# Side-chain changes in a minibinder against a SelB winged-helix domain

The site on the target, the elongation factor SelB fourth winged-helix domain-containing protein of Enterococcus hirae, mixes nonpolar side chains with charges of both signs. A binder must cover the former without burying the latter unpaired. All structures and binding effects here are model predictions, and experiments might show otherwise.

Target sequence: MIQLLKKFNVIKEQQKRLSVYDFQVQFNSYQQVAKQKIERYLKNSGYMPIKKEELALLDKNAEEVLEALDATSAVFLTHEYVLSGKIYQQAIQQIRTYIKKNKKMTLADFLDMTNSSRKASMLILESIDKLGITKRVENYRILEKQEGD

Starting binder, 72 residues: NDLEEAERAARAFENAREEVIAMVDRALAAIGDDEELQAELFKIHRPLVRPLLRLQERVERLFRRAERRLRQ

The predicted pose of the binder on its target:
């Protein structure tokens, strides 16, 4: 009897913790609307990063929601500039493929690849460098060697 | 004075911000789920808000100036 009650209480505590995680991750209906506006706006911008203050003008809840979005939705390239999480992953994959074939990539190569501006390209590339994926060498980039290579 | 100027500019910015958000909400309500029209709306949104972003920067400068004058 007592052992069954303890086992049941442990299961309830685990379910309670799972419910708290779900609640903390989930947006309410107003926040979900703001999230969808942000995601659509970033998708439409493509490889052009957007100032967070511009995103805050989409919805009264946009500023708080933006800070809570995961990396699949939005990536802060800097404190100020935001890019679609999907576009960011596309950029990383395109860069890896290009450098594996050509050994290095210049800023001009990335501009042609994405049809973006010089400022946008520098913001994206500098963010990817900070992840340790690429390394800047003067006017070009190479893939960073990883542990176990 | 500088603080009064800063507060006036902040009120103007907040009023304009509320108008832009309301305009986006009305446009999205009329458009519904049409993804193509939503994309067109967002292409218009960026140049529309550029003056507001400049106004926001001015508001911040005015408050920094007012704060410096109070410390003198």
């Amino acid at each position: 009897m007592i052992q069954l009650l303890k086992k049941f209480n442990v299961i309830k505590e685990q379910q309670k913790r799972l419910s708290v995680y779900d609640f903390q991750v989930q947006f309410n209906s107003y926040q979900q609307v703001a999230k969808q506006k942000i995601e659509r706006y970033l998708k439409n911008s493509g490889y052009m990063p957007i100032k967070k203050e511009e995103l805050a003008l989409l919805d009264k809840n946009a500023e708080e929601v933006l800070e809570a979005l995961d990396a699949t939705s939005a990536v802060f390239l800097t404190h100020e500039y935001v890019l679609s999480g999907k576009i960011y992953q596309q950029a990383i994959q395109q860069i890896r493929t290009y450098i594996k074939k050509n050994k290095k990539m210049t800023l001009a190569d990335f501009l042609d690849m994405t049809n973006s501006s010089r400022k946008a390209s520098m913001l994206i590339l500098e963010s990817i460098d900070k992840l340790g994926i690429t390394k800047r060498v003067e006017n070009y980039r190479i893939l960073e060697k990883q542990e176990g290579d | 004075n500088d603080l009064e100027e800063a507060e006036r500019a902040a009120r103007a910015f907040e009023n304009a911000r509320e108008e832009v958000i309301a305009m986006v909400d009305r446009a999205l309500a009329a458009i519904g789920d049409d993804e193509e029209l939503q994309a067109e709306l967002f292409k218009i949104h960026r140049p529309l808000v550029r003056p507001l972003l400049r106004l926001q920067e001015r508001v911040e400068r005015l408050f920094r100036r007012a704060e410096r004058r109070l410390r003198q």

Two binder helices initially lay across the target's Tyr41, Leu57 and Leu58, between basic Lys37 and Arg40 and acidic Glu53 and Glu54. Each mutant was compared with its parent, the best design at that point.

## 1. p.Phe63Leu

Predicted affinity after p.Phe63Leu stood below that of the parent. Binder Phe63, in helix 2, had no steady target contact, whereas leucine packed against target Leu4. The added contact did not explain the decline, and phenylalanine was kept.

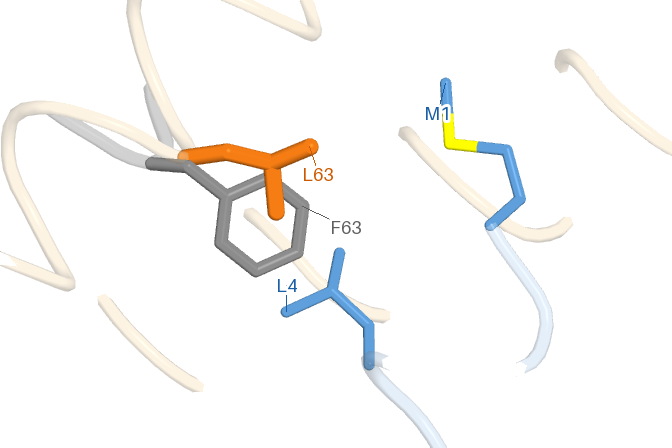
Overlay of p.Phe63Leu near target Met1 and Leu4, with the old side chain gray, the new one orange and target residues blue. In every panel, a dashed line is a polar contact in that particular model; the text goes by what most predictions agree on, which may be fewer bonds.

## 2. p.Glu57Arg

The binder with p.Glu57Arg was expected to bind less avidly than the parent. Reversing this helix 2 charge removed a salt bridge to target Lys51, and arginine found no lasting partner. The binder shifted, bringing its Phe13 onto target Leu57 and its Phe42 onto Asn44, but these gains apparently did not compensate.

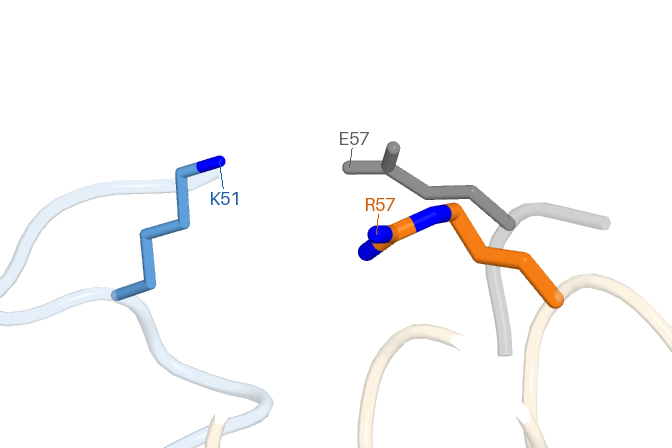
Close-up of p.Glu57Arg with target Lys51.

## 3. p.Leu53Ala

With p.Leu53Ala, modelled binding rose, and this mutant became the parent. The helix 2 leucine had packed against target Glu53, Glu54 and Leu57, while alanine only grazed Leu57. As the binder moved, its Phe13 met target Leu57, its Arg17 hydrogen-bonded to that residue's backbone, and its Ile21 reached Leu58. Binder His45 lost its hydrogen bond to target Tyr41. Removing nonpolar bulk beside two carboxylates may have let helix 1 seat better.

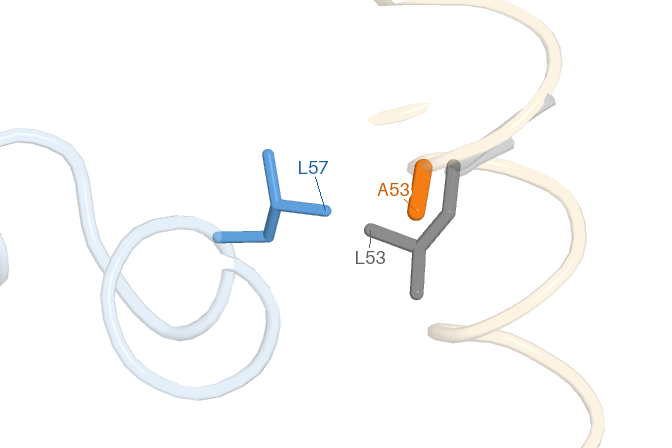
Overlay of p.Leu53Ala with target Leu57.

## 4. p.Arg11Gln

Variant p.Arg11Gln had greatly decreased predicted affinity relative to the new parent, and no binding pose could be assigned reliably. Arg11, in binder helix 1, had made no persistent target contact, so the interface offered no explanation.

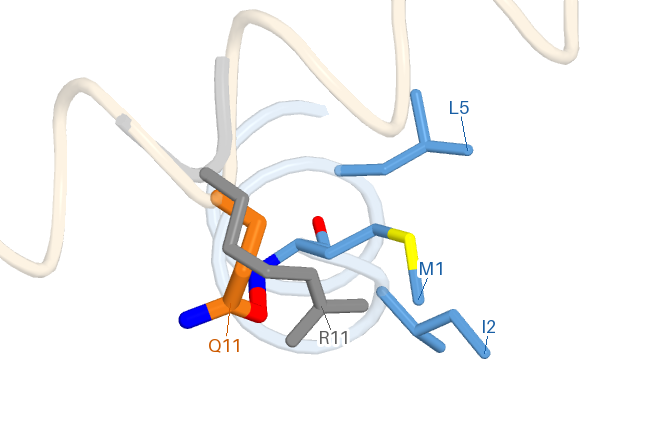
Close-up of p.Arg11Gln with target Met1, Ile2 and Leu5.

## 5. p.Val49Pro

Computed affinity after p.Val49Pro stood far below the parent's. Binder Val49 had rested against target Leu57 and Leu58, and the mutant's placement was uncertain. Proline lacks a backbone amide hydrogen and may have distorted helix 2 just where it covered these leucines.

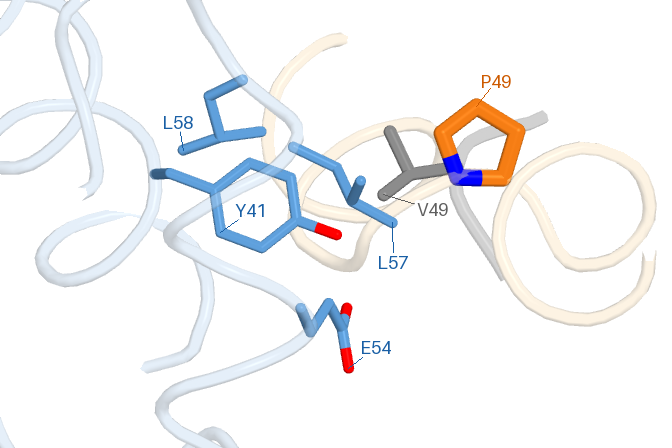
Overlay of p.Val49Pro with target Tyr41, Glu54, Leu57 and Leu58.

## 6. p.Leu52Arg

The binder with p.Leu52Arg was predicted to bind much less avidly than the parent. Leu52, in helix 2, had only brushed target Leu57, yet the mutant had no well-defined pose. The leucine perhaps supplied nonpolar packing within the binder that a charged side chain could not.

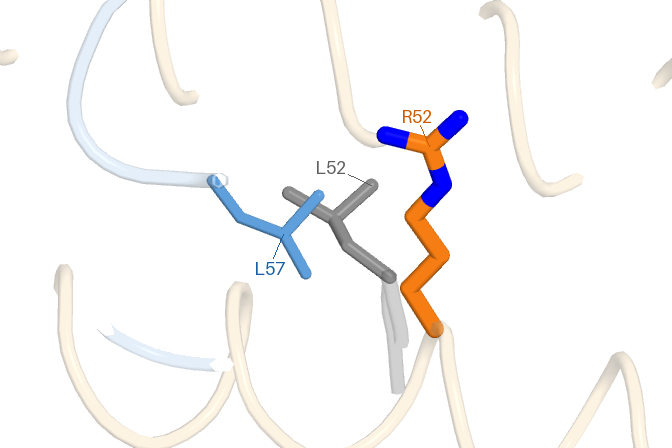
Close-up of p.Leu52Arg with target Leu57.

## 7. p.Phe13Gly

With p.Phe13Gly, modelled binding dropped sharply and the docking arrangement became uncertain. The binder's ring had lain against target Leu57. Glycine removed that nonpolar surface and, as a poor helix former, may also have loosened helix 1.

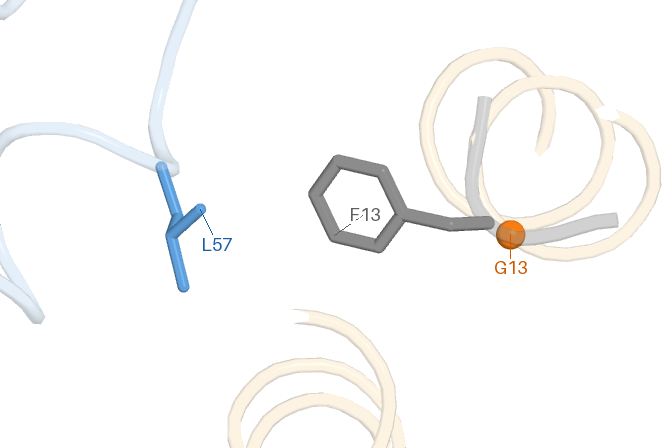
Overlay of p.Phe13Gly with target Leu57.

## 8. p.Arg46Leu

Variant p.Arg46Leu showed a large decrease in predicted affinity from the parent. Arg46, in binder helix 2, had packed against target Tyr41, Met48 and Glu54 and formed a salt bridge with Glu54. Leucine retained only Tyr41. The pose shifted, placing binder Glu57 near the like charge of target Glu53 and breaking binder Arg17's bond to the target Leu57 backbone. Arginine's length and charge both appeared to matter.

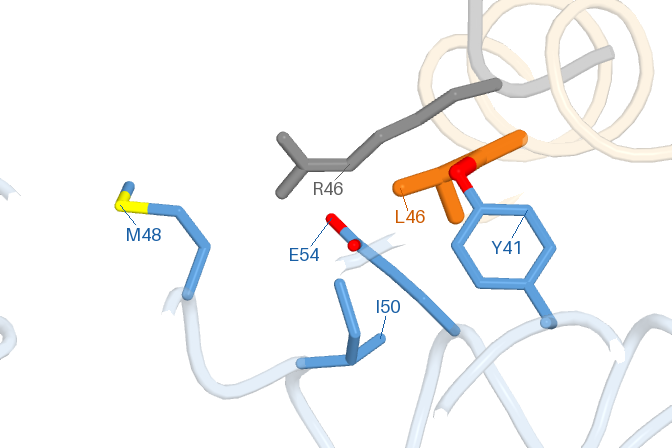
Close-up of p.Arg46Leu with target Tyr41, Met48, Ile50 and Glu54.

## 9. p.Leu28Lys

Expected affinity after p.Leu28Lys stood well below that of the parent, with no dependable pose. The helix 1 leucine had lightly touched target Arg40. A positive charge here may have been repelled by that arginine and nearby Lys37.

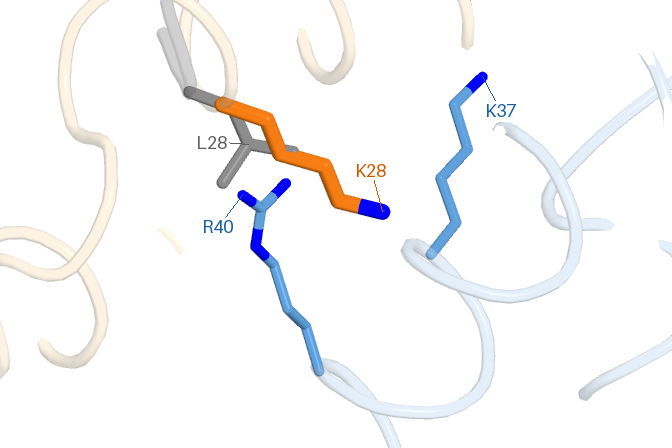
Overlay of p.Leu28Lys with target Lys37 and Arg40.

## 10. p.Ile21Pro

The binder with p.Ile21Pro was expected to bind far less avidly than the parent and could not be placed with confidence. Binder Ile21 had packed against target Leu58 and Asp59. Proline probably both reduced that packing and disrupted helix 1.

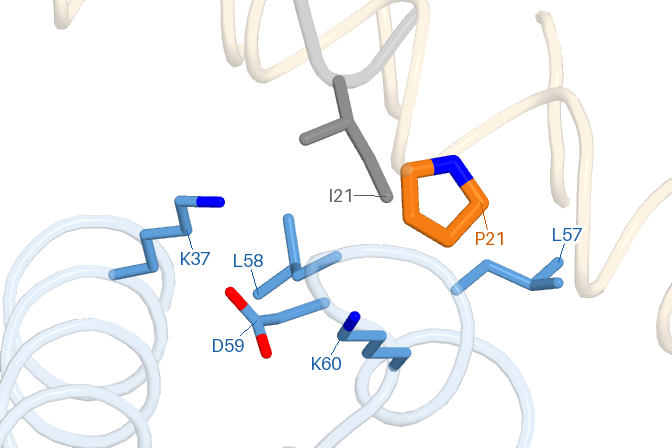
Close-up of p.Ile21Pro with target Leu57, Leu58 and Asp59.

## 11. p.Glu7Phe

With p.Glu7Phe, computed binding fell steeply. Neither side chain, early in helix 1, held a target contact. Nevertheless, binder Arg17 lost its bond to the target Leu57 backbone, and binder Arg46 stopped packing against target Met48 and Glu54. How the change caused these distant losses was unclear.

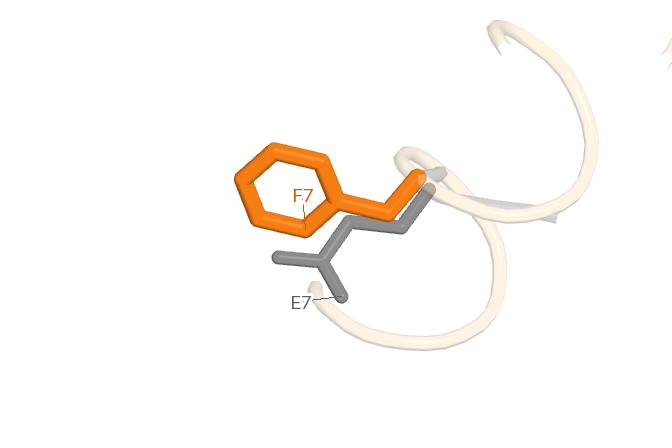
Overlay of p.Glu7Phe, with no target residue near enough to draw.

## 12. p.His45Met

Variant p.His45Met had much lower predicted affinity than the parent. His45, in binder helix 2, had leaned against target Tyr41, and the mutant yielded no trustworthy pose. A flexible thioether was apparently a poor substitute for a flat, polar ring beside the tyrosine.

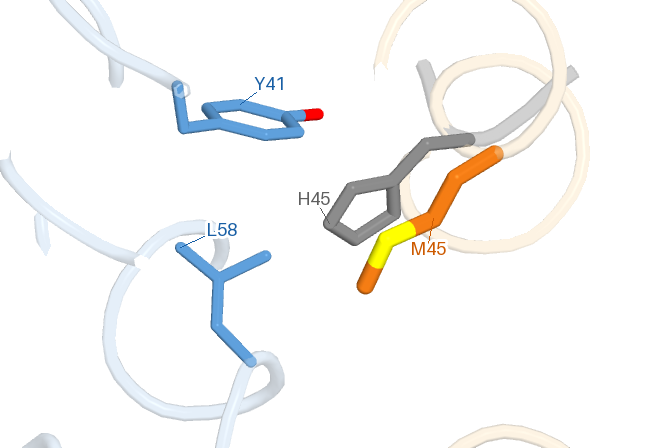
Close-up of p.His45Met with target Tyr41 and Leu58.

## 13. p.Leu52Gly

Modelled affinity after p.Leu52Gly stood far beneath the parent's, and the pose was unresolved. The leucine's contact with target Leu57 had been marginal. Since glycine and arginine both fared poorly, its nonpolar bulk more likely helped support the binder's own helices.

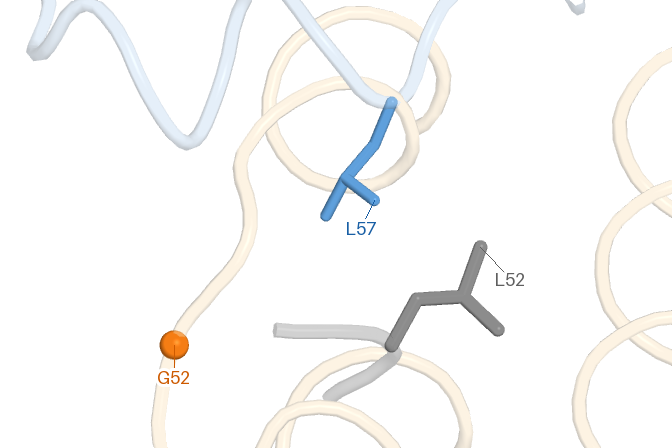
Overlay of p.Leu52Gly with target Leu57.

## 14. p.Gln38Glu

The binder with p.Gln38Glu was predicted to bind much less avidly than the parent, with no secure placement. Gln38, in helix 2, had skimmed target Arg40 and Asn44. Glutamate might have paired with the arginine, so these contacts did not account for the loss.

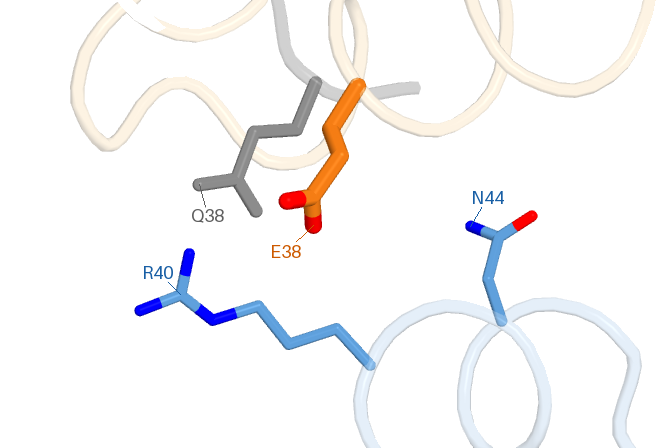
Close-up of p.Gln38Glu with target Arg40 and Asn44.

## 15. p.Ala39Asn

With p.Ala39Asn, predicted binding dropped greatly. The helix 2 alanine had just reached target Asn44, whereas asparagine hydrogen-bonded to target Arg40. However, binder His45 lost its packing against target Tyr41, as did binder Arg46 against Met48 and Glu54. The peripheral bond apparently came at the expense of more valuable central contacts.

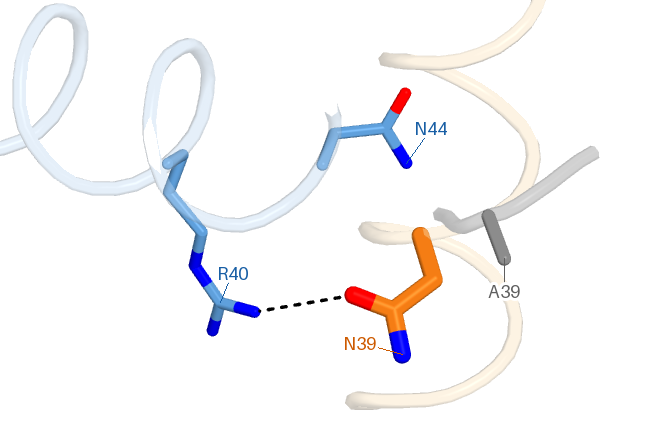
Close-up of p.Ala39Asn with target Arg40 and Asn44.

## 16. p.Arg17Tyr

Variant p.Arg17Tyr had sharply decreased computed affinity relative to the parent and an indeterminate pose. Arg17, in binder helix 1, had packed against target Leu57 and hydrogen-bonded to the backbone of Ala56, Leu57 and Asp59. A guanidinium group can donate to several carbonyls where a helix ends, which tyrosine's single hydroxyl presumably could not reproduce.

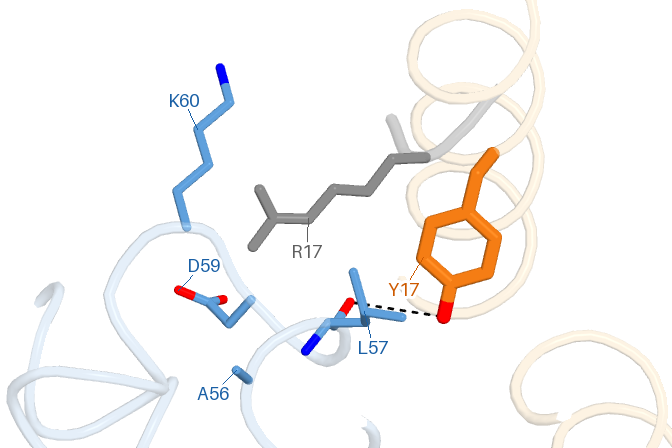
Close-up of p.Arg17Tyr with target Ala56, Leu57, Asp59 and Lys60.

## 17. p.Phe42His

Predicted affinity after p.Phe42His stood far above that of the parent, and this change was carried forward. The helix 2 phenylalanine had packed against target Tyr41, Asn44 and Ser45. Histidine kept the first two contacts and hydrogen-bonded to Ser45. Its imidazole probably suited this partly polar patch by combining a flat packing surface with hydrogen-bonding nitrogens.

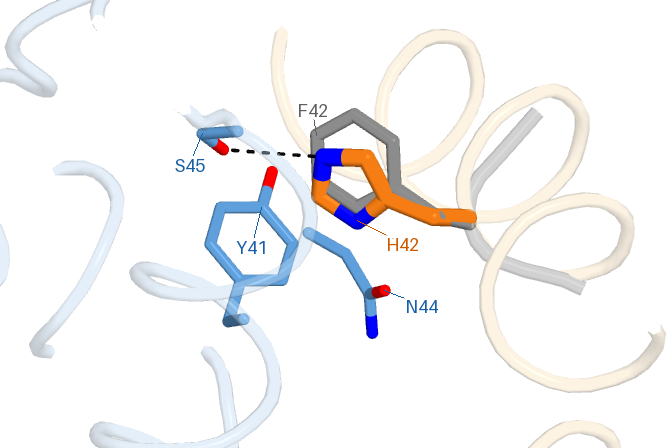
Close-up of p.Phe42His with target Tyr41, Asn44 and Ser45.

## 18. p.Glu60Gln

The binder with p.Glu60Gln was expected to bind about as avidly as the parent. Neither residue, late in helix 2, engaged the target steadily, consistent with this charge mattering little. The parent was retained.

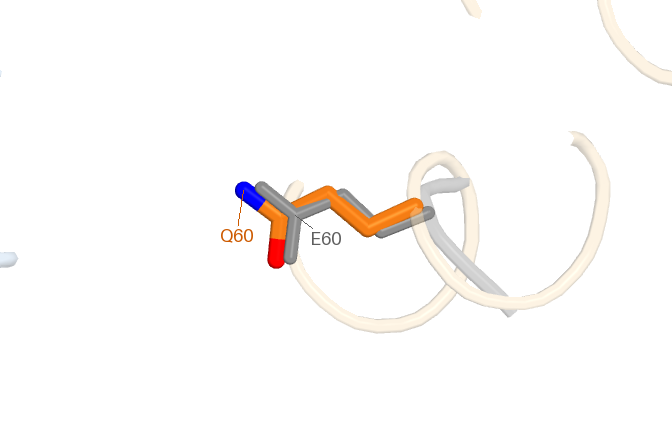
Close-up of p.Glu60Gln, with no target residue within drawing range.

## The resulting design

The best design was p.Leu53Ala + p.Phe42His. It was predicted to bind far better than the starting binder, through a confidently modelled interface.

Final sequence: NDLEEAERAARAFENAREEVIAMVDRALAAIGDDEELQAELHKIHRPLVRPLARLQERVERLFRRAERRLRQ

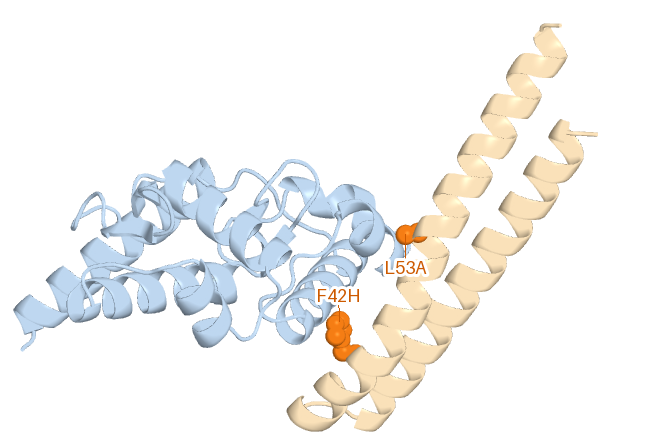
The final complex, with the target pale blue, the binder pale orange and the side chains changed by p.Leu53Ala + p.Phe42His as orange spheres.

## What the target favored

The predictions favored nonpolar cover for target Leu57 and Leu58 from binder Phe13, Ile21 and Val49, with Leu52 retained and a small side chain at binder position 53. Around target Tyr41, they favored polar rings at binder positions 42 and 45, the former bonding to target Ser45.

Two binder arginines appeared central: Arg17 held the target backbone at Ala56, Leu57 and Asp59, and Arg46 paired with Glu54 while packing against Tyr41 and Ile50. On the basic side, binder Asp25 and Glu35 paired with target Lys37 and Lys43, although neither was varied, and uncharged binder Leu28 and Gln38 lay against target Arg40.

The predictions disfavored proline or glycine at the helical positions tested, new charges at binder positions 28, 38 and 52, charge reversal at 57, and trading central packing for a peripheral hydrogen bond. Lack of target contact did not make a position safe to alter, since changes at binder Glu7, Arg11 and Phe63 all lowered predicted binding.